# Side-chain replacements in a minibinder against a thioesterase superfamily protein

The target is a thioesterase superfamily protein from Alphaproteobacteria.

Target sequence: MTSEIHLDPPTEGFKRHFRQSPLTNPWGPLYSKNTGSAIHIGLWLAEPHTNSRGLAHGGLITALADNAMGLSCGLGIENIAGLVTVGLTVDFLSSARIGQWLEVQPEVVKTGSTLSFAQCLVTADDKACARANATFSVLKR

Starting binder: GRRARLEELVREVERGAPPRQTRAFVRRVRFYVRSALKRHPGDPEVQAFVRFARAAVPRLLRLAARREREERRR

In silico complex, binder last:
Amino acid sequence: MTSEIHLDPPTEGFKRHFRQSPLTNPWGPLYSKNTGSAIHIGLWLAEPHTNSRGLAHGGLITALADNAMGLSCGLGIENIAGLVTVGLTVDFLSSARIGQWLEVQPEVVKTGSTLSFAQCLVTADDKACARANATFSVLKR
Amino acid sequence: GRRARLEELVREVERGAPPRQTRAFVRRVRFYVRSALKRHPGDPEVQAFVRFARAAVPRLLRLAARREREERRR
């Protein structure tokens, strides 16, 4: 089947996501926006993103939340070797469906030399559908 | 711009998109319209885009319904 027919992102500042990932590349097109303090990730939900009930897969939401929170923590860290997810909790608040704009909106809570902490809201067409928090281990040079 | 891109996509959907994809496209258009109006309510270009989109939606929904009936006959 040919690609889904997608509109551009519904708000300004989103560009094709700069990070390549074998897990998430097939979910494309993914978009990201650098707000200065966070990296938002967004996409138009389509059939490949769904669970067996035809709703956005919780695992997809979880992976995007992890990616967006980690990237956001990295914005404030020069010369890091990497970030490794230590803890991740996701609360699913409501379902999200094909055709909606799914967006992860992170907030960095604390950036330390060893650990960094972030949280996010995930929305579908601006309605909250999940929230998450994460702890990342900062790998030093 | 934004209107020209929507016109192109509407034509692509009309050419032969499956009904499920057509209905998903309509949902995307509705949110896009709502988002654009919220951010730029008085912008004439946004208003023209919204008028085009609102005219296209009923046509696309009728098309999706027709194609769904065709699928059920198989």

Every structure and every verdict on binding here is computed, and none comes from an experiment.

## Helix 2 and the surface around target Trp44

Variant 1 makes Arg20Glu/Tyr32Phe in the starting binder, the first template (the best design so far). In helix 2, Arg20 forms a salt bridge with target Glu47, and Tyr32 lies against target Leu7, Pro9, Pro10 and Trp44. The predicted loss is large. No reliable pose emerges, so repulsion between Glu20 and target Glu47 is only a guess, and the missing tyrosine hydroxyl may also matter.

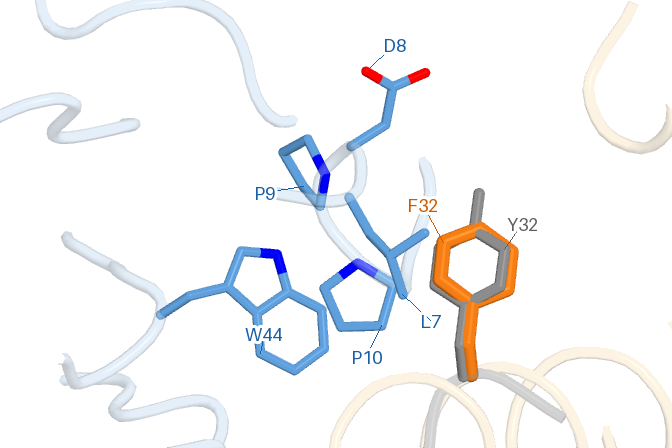
Tyr32Phe near target Leu7, Pro9, Pro10 and Trp44, with the old side chain gray, the new one orange and target residues blue. Dashes in these pictures mark polar contacts in a single prediction; some don't hold up in repeat predictions, and the text doesn't count them.

Variant 2 is Arg28Gln. The arginine pairs with target Glu4, hydrogen-bonds to the backbone of target Ile5 and Leu45, and rests on target Trp44 and Gly99. The variant comes out far ahead in the prediction and becomes the template. Gln28 keeps the Trp44 and Gly99 contacts, adds target His6, and hydrogen-bonds to the backbone of target Leu7, while its own backbone bonds to that of Gly99. The shorter, neutral amide seems to fit between the target's N-terminal loop and strands well enough to outweigh the lost salt bridge.

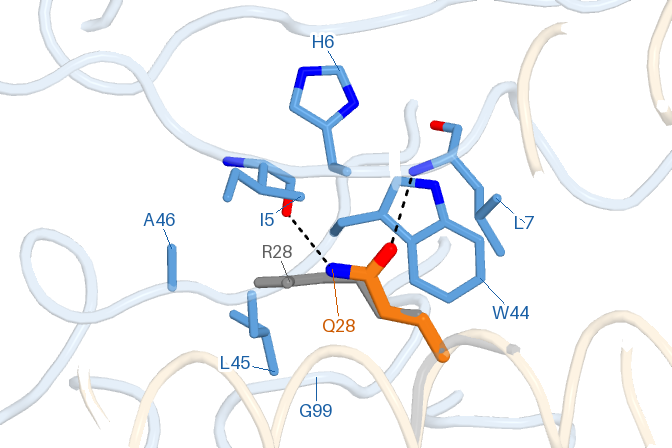
Arg28Gln among target Ile5, His6, Leu7, Trp44 and Gly99.

Variant 3 carries Val29Ile/Phe31His/Tyr32Thr. Val29 grazes target Leu7, Tyr32 covers target Leu7 and Pro10, and Phe31 sits among target Pro10, Trp44, Trp101, Asp125 and Asp126. The prediction is about level, and the template stays. His31 lacks the Trp101 and Asp126 contacts, while Ile29 and Thr32 touch the target only lightly. Opposing effects could be cancelling.

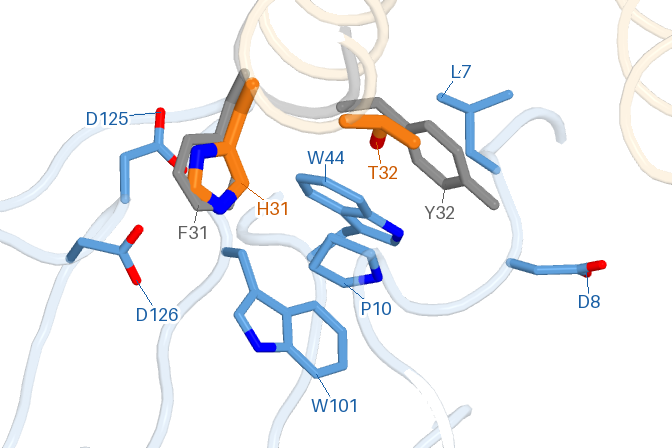
Phe31His and Tyr32Thr beside target Leu7, Pro10, Trp44 and Trp101.

Variant 4, Leu9Lys/Phe31Trp/Arg39Leu, changes Phe31 along with Leu9, which meets target Leu7 from helix 1, and Arg39, which meets target Thr11. It falls far behind in the prediction. Lys9 contacts target Ile5 and His6, Leu39 stays on Thr11, and Trp31 misses target Trp101 despite its size. A charge in a hydrophobic patch or an oversized ring could each be responsible.

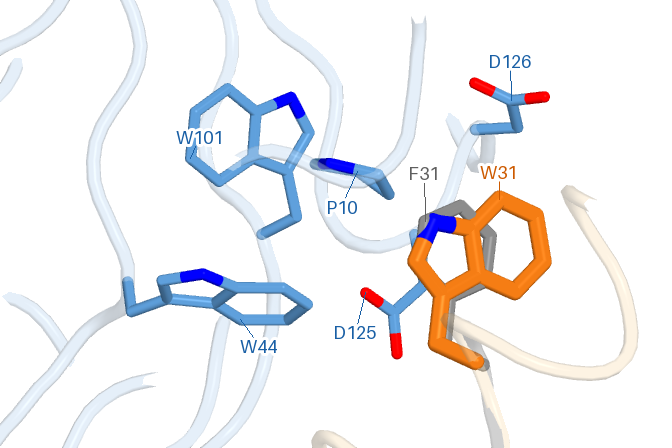
Phe31Trp with target Pro10, Trp44, Trp101, Asp125 and Asp126.

Variant 5 applies just Val29Ile/Tyr32Thr, at the two positions beside target Leu7. The result is a predicted gain, and both replacements enter the template. The new side chains only skim the target, but binder Gln28 now packs against Leu7 and binder Gln21 against target Glu4. A smaller residue at 32 may let the helix settle differently, although Ile29 could contribute. Variant 3 differs only by His31, which apparently cancels this gain there.

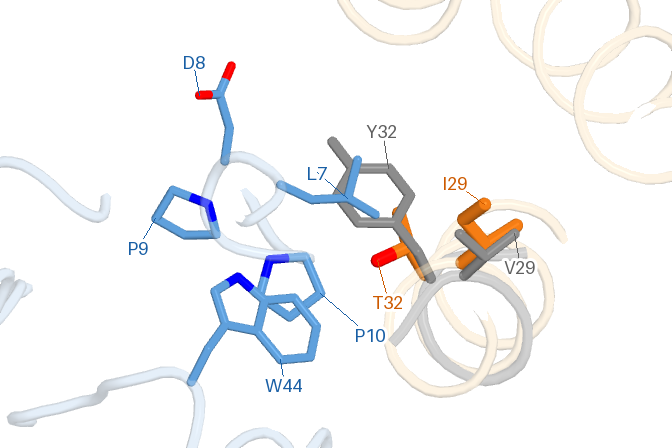
Tyr32Thr and Val29Ile near target Leu7, Pro10 and Trp44.

Variant 6 is Arg27Glu/Gln28Asp/Phe31Asp. Arg27 hydrogen-bonds to the backbone of target Ile98 and lies on target Gly99, close to the like charge of target Arg97. Gln28 and Phe31 both contact target Trp44. A large predicted loss follows, with no dependable placement of the binder. The acids probably sacrifice packing and bring negative charge toward target Asp125 and Asp126, but their effects cannot be separated.

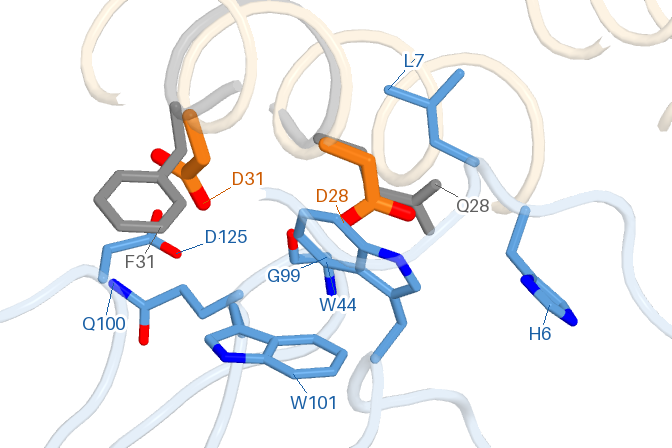
Gln28Asp and Phe31Asp, laid onto the template's pose, near target Leu7, Trp44, Trp101 and Asp125.

## The ends of helix 2

Variant 7 introduces Ser35Val/Lys38Arg/Phe52Tyr. Ser35 brushes target Pro10 and Thr11, while Lys38 and the helix 3 residue Phe52 have no lasting target contact. This variant comes out ahead in the prediction, and all three replacements carry forward. Val35 lightly touches target Pro10, Thr11 and Asp126, and the other two still lack a steady partner. The contacts do not explain the gain.

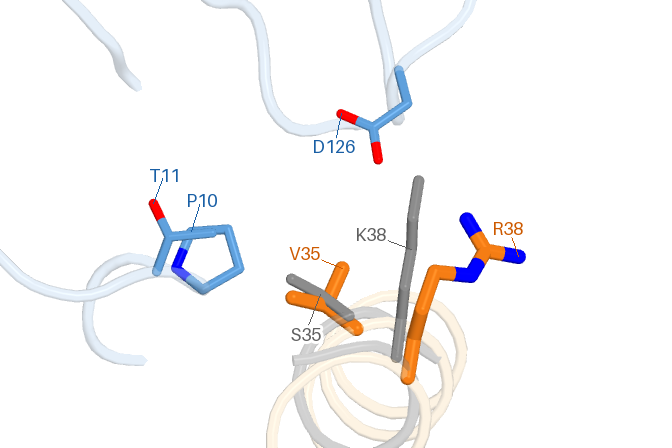
Ser35Val and Lys38Arg with target Pro10, Thr11 and Asp126.

Variant 8 combines Arg20Leu/Phe31His/Ala36Tyr. Arg20 now only grazes target Glu47, Phe31 reaches target Trp44 and Trp101, and Ala36 has no regular partner. The prediction hardly moves, so the template is kept. Leu20 lies against target Glu47 and Ile98, Tyr36 skims target Pro10, and His31 again loses Trp101. The histidine ring may preserve enough packing to stand in for phenylalanine.

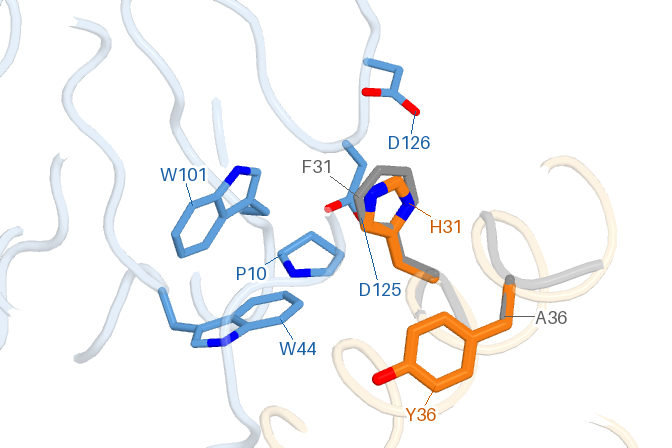
Phe31His and Ala36Tyr near target Pro10, Trp44 and Trp101.

Variant 9 is Phe31His/Arg39Asp/Arg73Ala. Besides the ring at 31, it changes Arg39, which contacts target Thr11 and forms a salt bridge with target Glu12, and Arg73, which has no steady target contact. There is no clear predicted gain or loss. Asp39 gives up the salt bridge, and His31 retains target Pro10, Trp44 and Asp125. That bridge therefore looks dispensable in this setting.

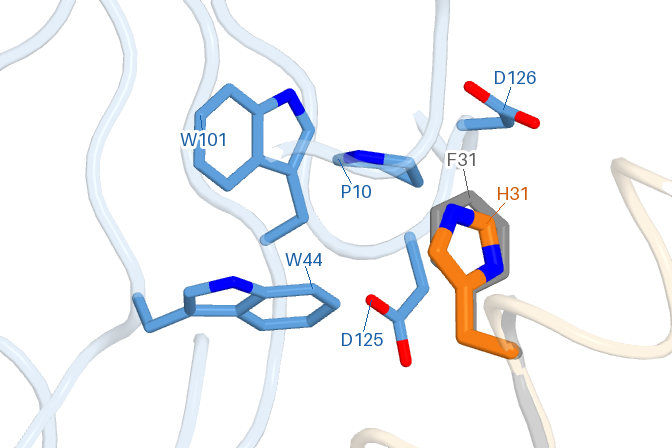
Phe31His among target Pro10, Trp44, Trp101, Asp125 and Asp126.

## The target's N-terminal loop and neighbouring strands

Variant 10 makes Phe25Ser/Ile29Glu/Arg39Lys. Phe25 spans target Ile5, His6 and Leu7, Ile29 brushes that same leucine, and Arg39 meets target Thr11 and Glu12. The prediction puts it far behind and yields no trustworthy pose. Removing a ring and adding an acid beside the loop's hydrophobic residues seems a likelier cause than the conservative change at 39.

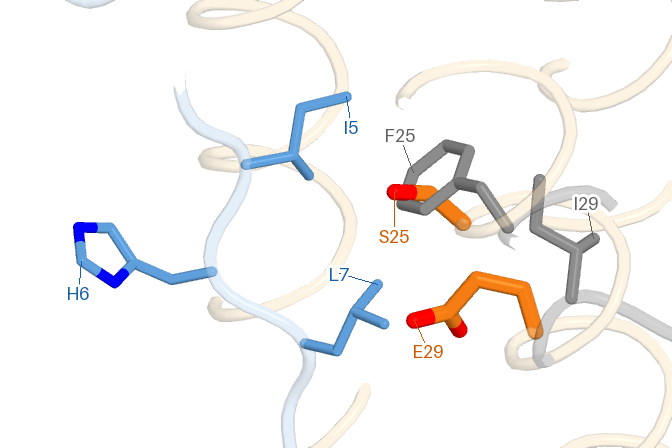
Phe25Ser and Ile29Glu beside target Ile5, His6 and Leu7.

Variant 11, Phe31Ser, changes only the residue lying among target Pro10, Trp44, Trp101, Asp125 and Asp126. It brings a large predicted loss. Ser31 still touches Trp44 and hydrogen-bonds to Asp125 and the Trp101 backbone, while binder Arg27 loses its bond to target Ile98. The new polar contacts apparently cannot replace a ring's broad packing against proline and tryptophan.

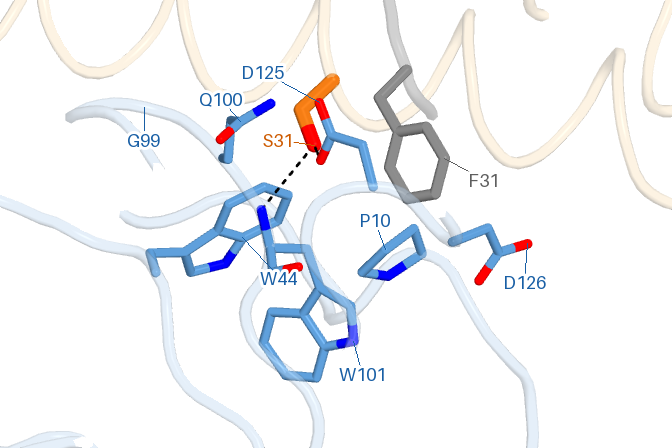
Phe31Ser with target Pro10, Trp44, Trp101 and Asp125.

Variant 12 is Arg27Val/Arg34Lys/Arg39Val. Arg27 engages target Ile98 and Gly99, Arg34 just reaches target Asp125, and Arg39 pairs with target Glu12. It lands far behind in the prediction, and the binder's position is uncertain. Since variant 9 tolerates losing Arg39, suspicion falls on position 27, where valine offers no side-chain hydrogen bond and suits a helix poorly. That replacement is not isolated, however.

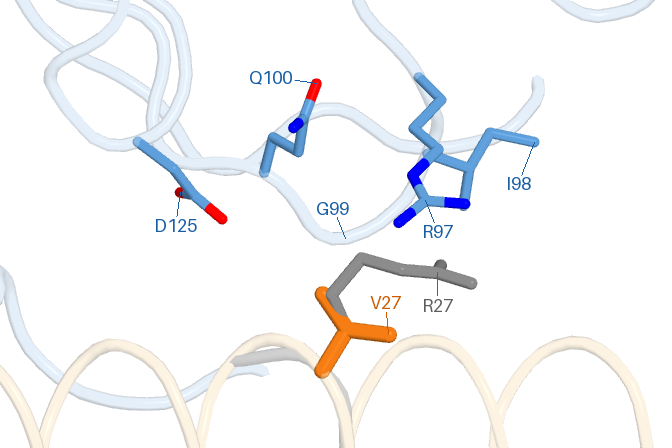
Arg27Val, laid onto the template's pose, beside target Arg97, Ile98 and Gly99.

## Contacts around target Glu47 and Pro10

Variant 13 makes Arg20Leu alone, at the faint contact with target Glu47. It draws level with the template in the prediction and is not carried forward. Leu20 only brushes target Glu47 and Ile98, suggesting that this edge position needs no positive charge.

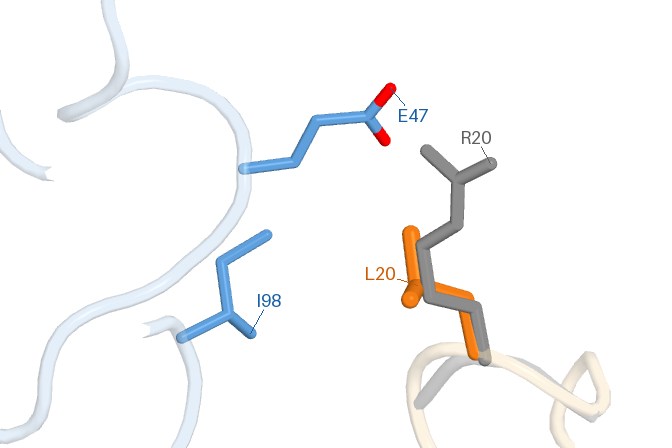
Arg20Leu next to target Glu47 and Ile98.

Variant 14 is Ala36Tyr, at a position with no sustained target contact. The prediction is essentially unchanged. Tyr36 grazes target Pro10, binder Val35 packs against that proline, and binder Arg2 pairs with target Glu12. The added ring probably buries too little surface to matter.

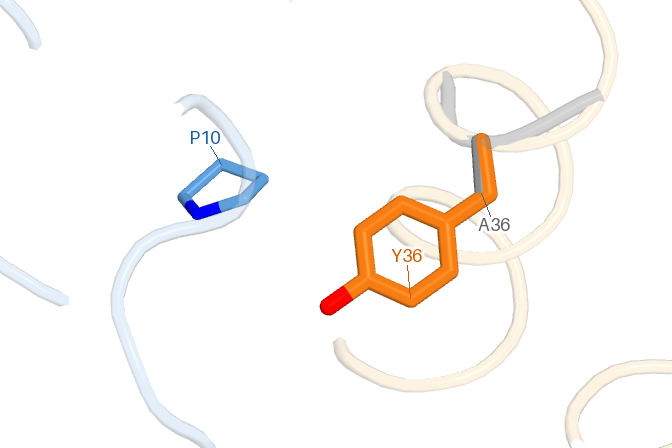
Ala36Tyr beside target Pro10.

Variant 15 carries Glu12Asp/Ile29Thr/Val35Leu. The binder's Glu12 rests on target Ile5, Ile29 skims target Leu7, and Val35 lightly meets target Pro10, Thr11 and Asp126. The outcome is a predicted loss. Asp12 and Thr29 keep their predecessors' contacts and Leu35 presses on Pro10, but binder Ala24 loses its packing with target Ile98. Aspartate and threonine favor helices less than the residues they replace, which may contribute.

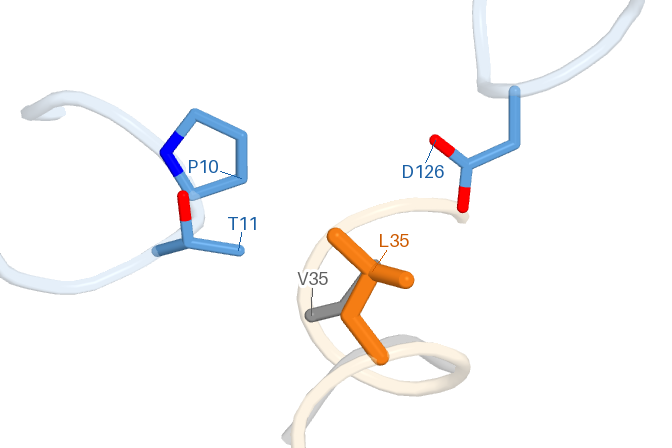
Val35Leu near target Pro10, Thr11 and Asp126.

Variant 16, Phe31Arg, replaces the ring that contacts target Pro10, Trp44, Trp101 and the acidic pair Asp125 and Asp126. It comes out far behind in the prediction. Arg31 forms salt bridges with both aspartates but loses Pro10 and Trp101. As with serine, polar bonds seem a poor exchange for aromatic packing, even with complementary charges.

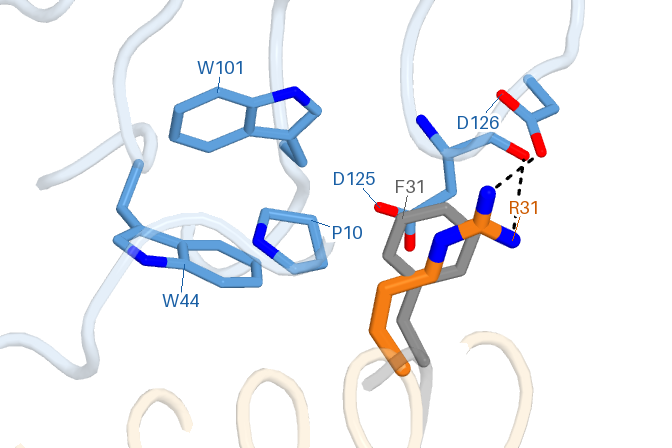
Phe31Arg among target Pro10, Trp44, Trp101, Asp125 and Asp126.

Variant 17 is Glu7Met/Arg20Leu. Binder Glu7 has no stable target contact, and Arg20 just reaches target Glu47. Neither design leads in the prediction, so the template stays. Met7 finds no steady partner, and Leu20 packs against target Glu47 and Ile98, again without apparent benefit.

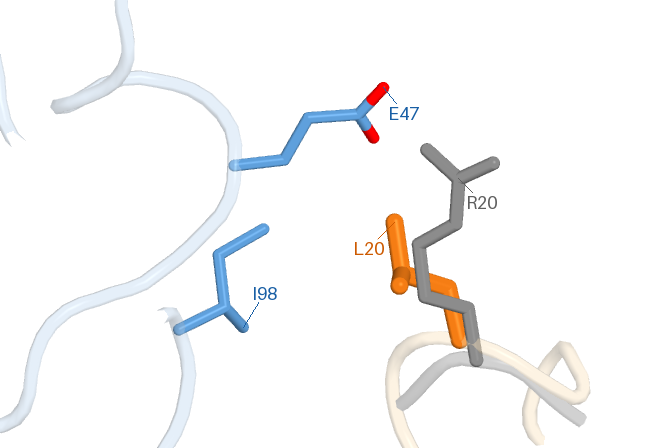
Arg20Leu with target Glu47 and Ile98.

## The binder face along target Glu4 to Pro10

Variant 18 makes Phe31His/Thr32Tyr/Val35Ser. Phe31 occupies its site by target Trp44 and Trp101, Thr32 rests on target Leu7, and Val35 grazes target Pro10, Thr11 and Asp126. It comes out behind in the prediction. Tyr32 covers Leu7 and Pro10, Ser35 hydrogen-bonds to the Pro10 backbone, and His31 misses Trp101 and Asp126. Because the other His31 variants stay level, restoring the starting residues at 32 and 35 probably contributes to the loss.

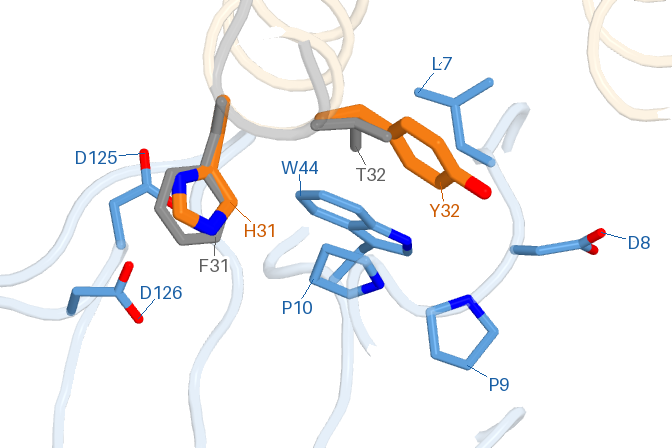
Phe31His and Thr32Tyr near target Leu7, Pro10, Trp44 and Asp125.

Variant 19 is Leu9Phe/Gln21His/Gln28Asn. Leu9 touches target Ile5 and Leu7, Gln21 touches target Glu4, and Gln28 links target His6 and Leu7 with Trp44 and Gly99. The predicted loss is large, and the binder shifts on the target. Phe9 meets target Leu7 and Ala46, His21 bonds to target Asp125, and Asn28 bonds to the backbone of target Asp8, leaving Trp44 and Gly99. Asparagine may be too short to link loop and strands, though either accompanying replacement could drive the shift.

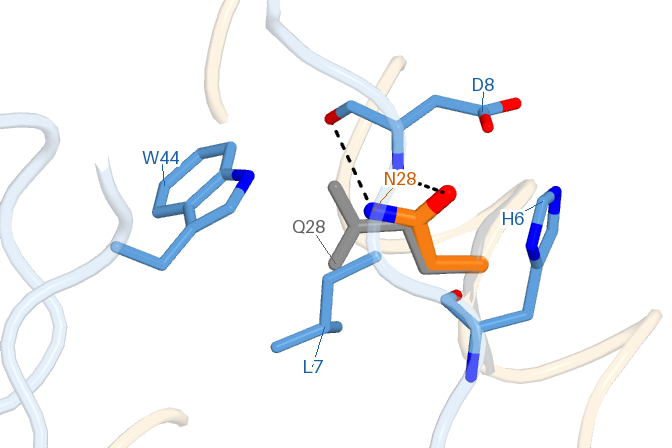
Gln28Asn near target His6, Leu7, Asp8 and Trp44, with the old binder laid onto the variant's pose.

## The whole interface

The best design is variant 7, which carries Arg28Gln/Val29Ile/Tyr32Thr/Ser35Val/Lys38Arg/Phe52Tyr. It comes out far ahead of the starting binder in the prediction, with a confidently modelled interface.

Final binder: GRRARLEELVREVERGAPPRQTRAFVRQIRFTVRVALRRHPGDPEVQAFVRYARAAVPRLLRLAARREREERRR

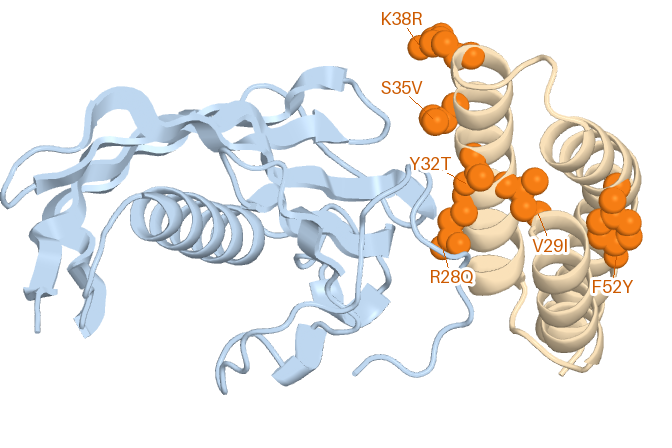
The final complex, with the target pale blue, the binder pale orange and side chains that differ from the start as orange spheres.

The predictions favor a binder whose helix 2 joins the target's N-terminal loop to the surface around target Trp44, chiefly through binder positions 28 and 31. Glutamine at 28, which packs closely and hydrogen-bonds to the target backbone, is the only replacement shown to give a predicted gain alone. Position 31 does best with phenylalanine. Histidine is largely tolerated there, serine and arginine cause large predicted losses, and tryptophan appears only in a losing combination.

Around this core, hydrophobic Leu9, Val13 and Phe25 cover the target's Ile5 to Leu7 stretch, and Arg27 bonds to the backbone of target Ile98. Support for keeping these comes only from contacts and combined replacements. Ile29/Thr32 and Val35/Arg38/Tyr52 are likewise favored as groups. Binder positions 20, 36 and 39 appear more permissive.

The predictions argue against making positions 27, 28 and 31 acidic together, against placing polar residues on the loop's hydrophobic patch, and against trading the ring at 31 for extra hydrogen bonds or salt bridges.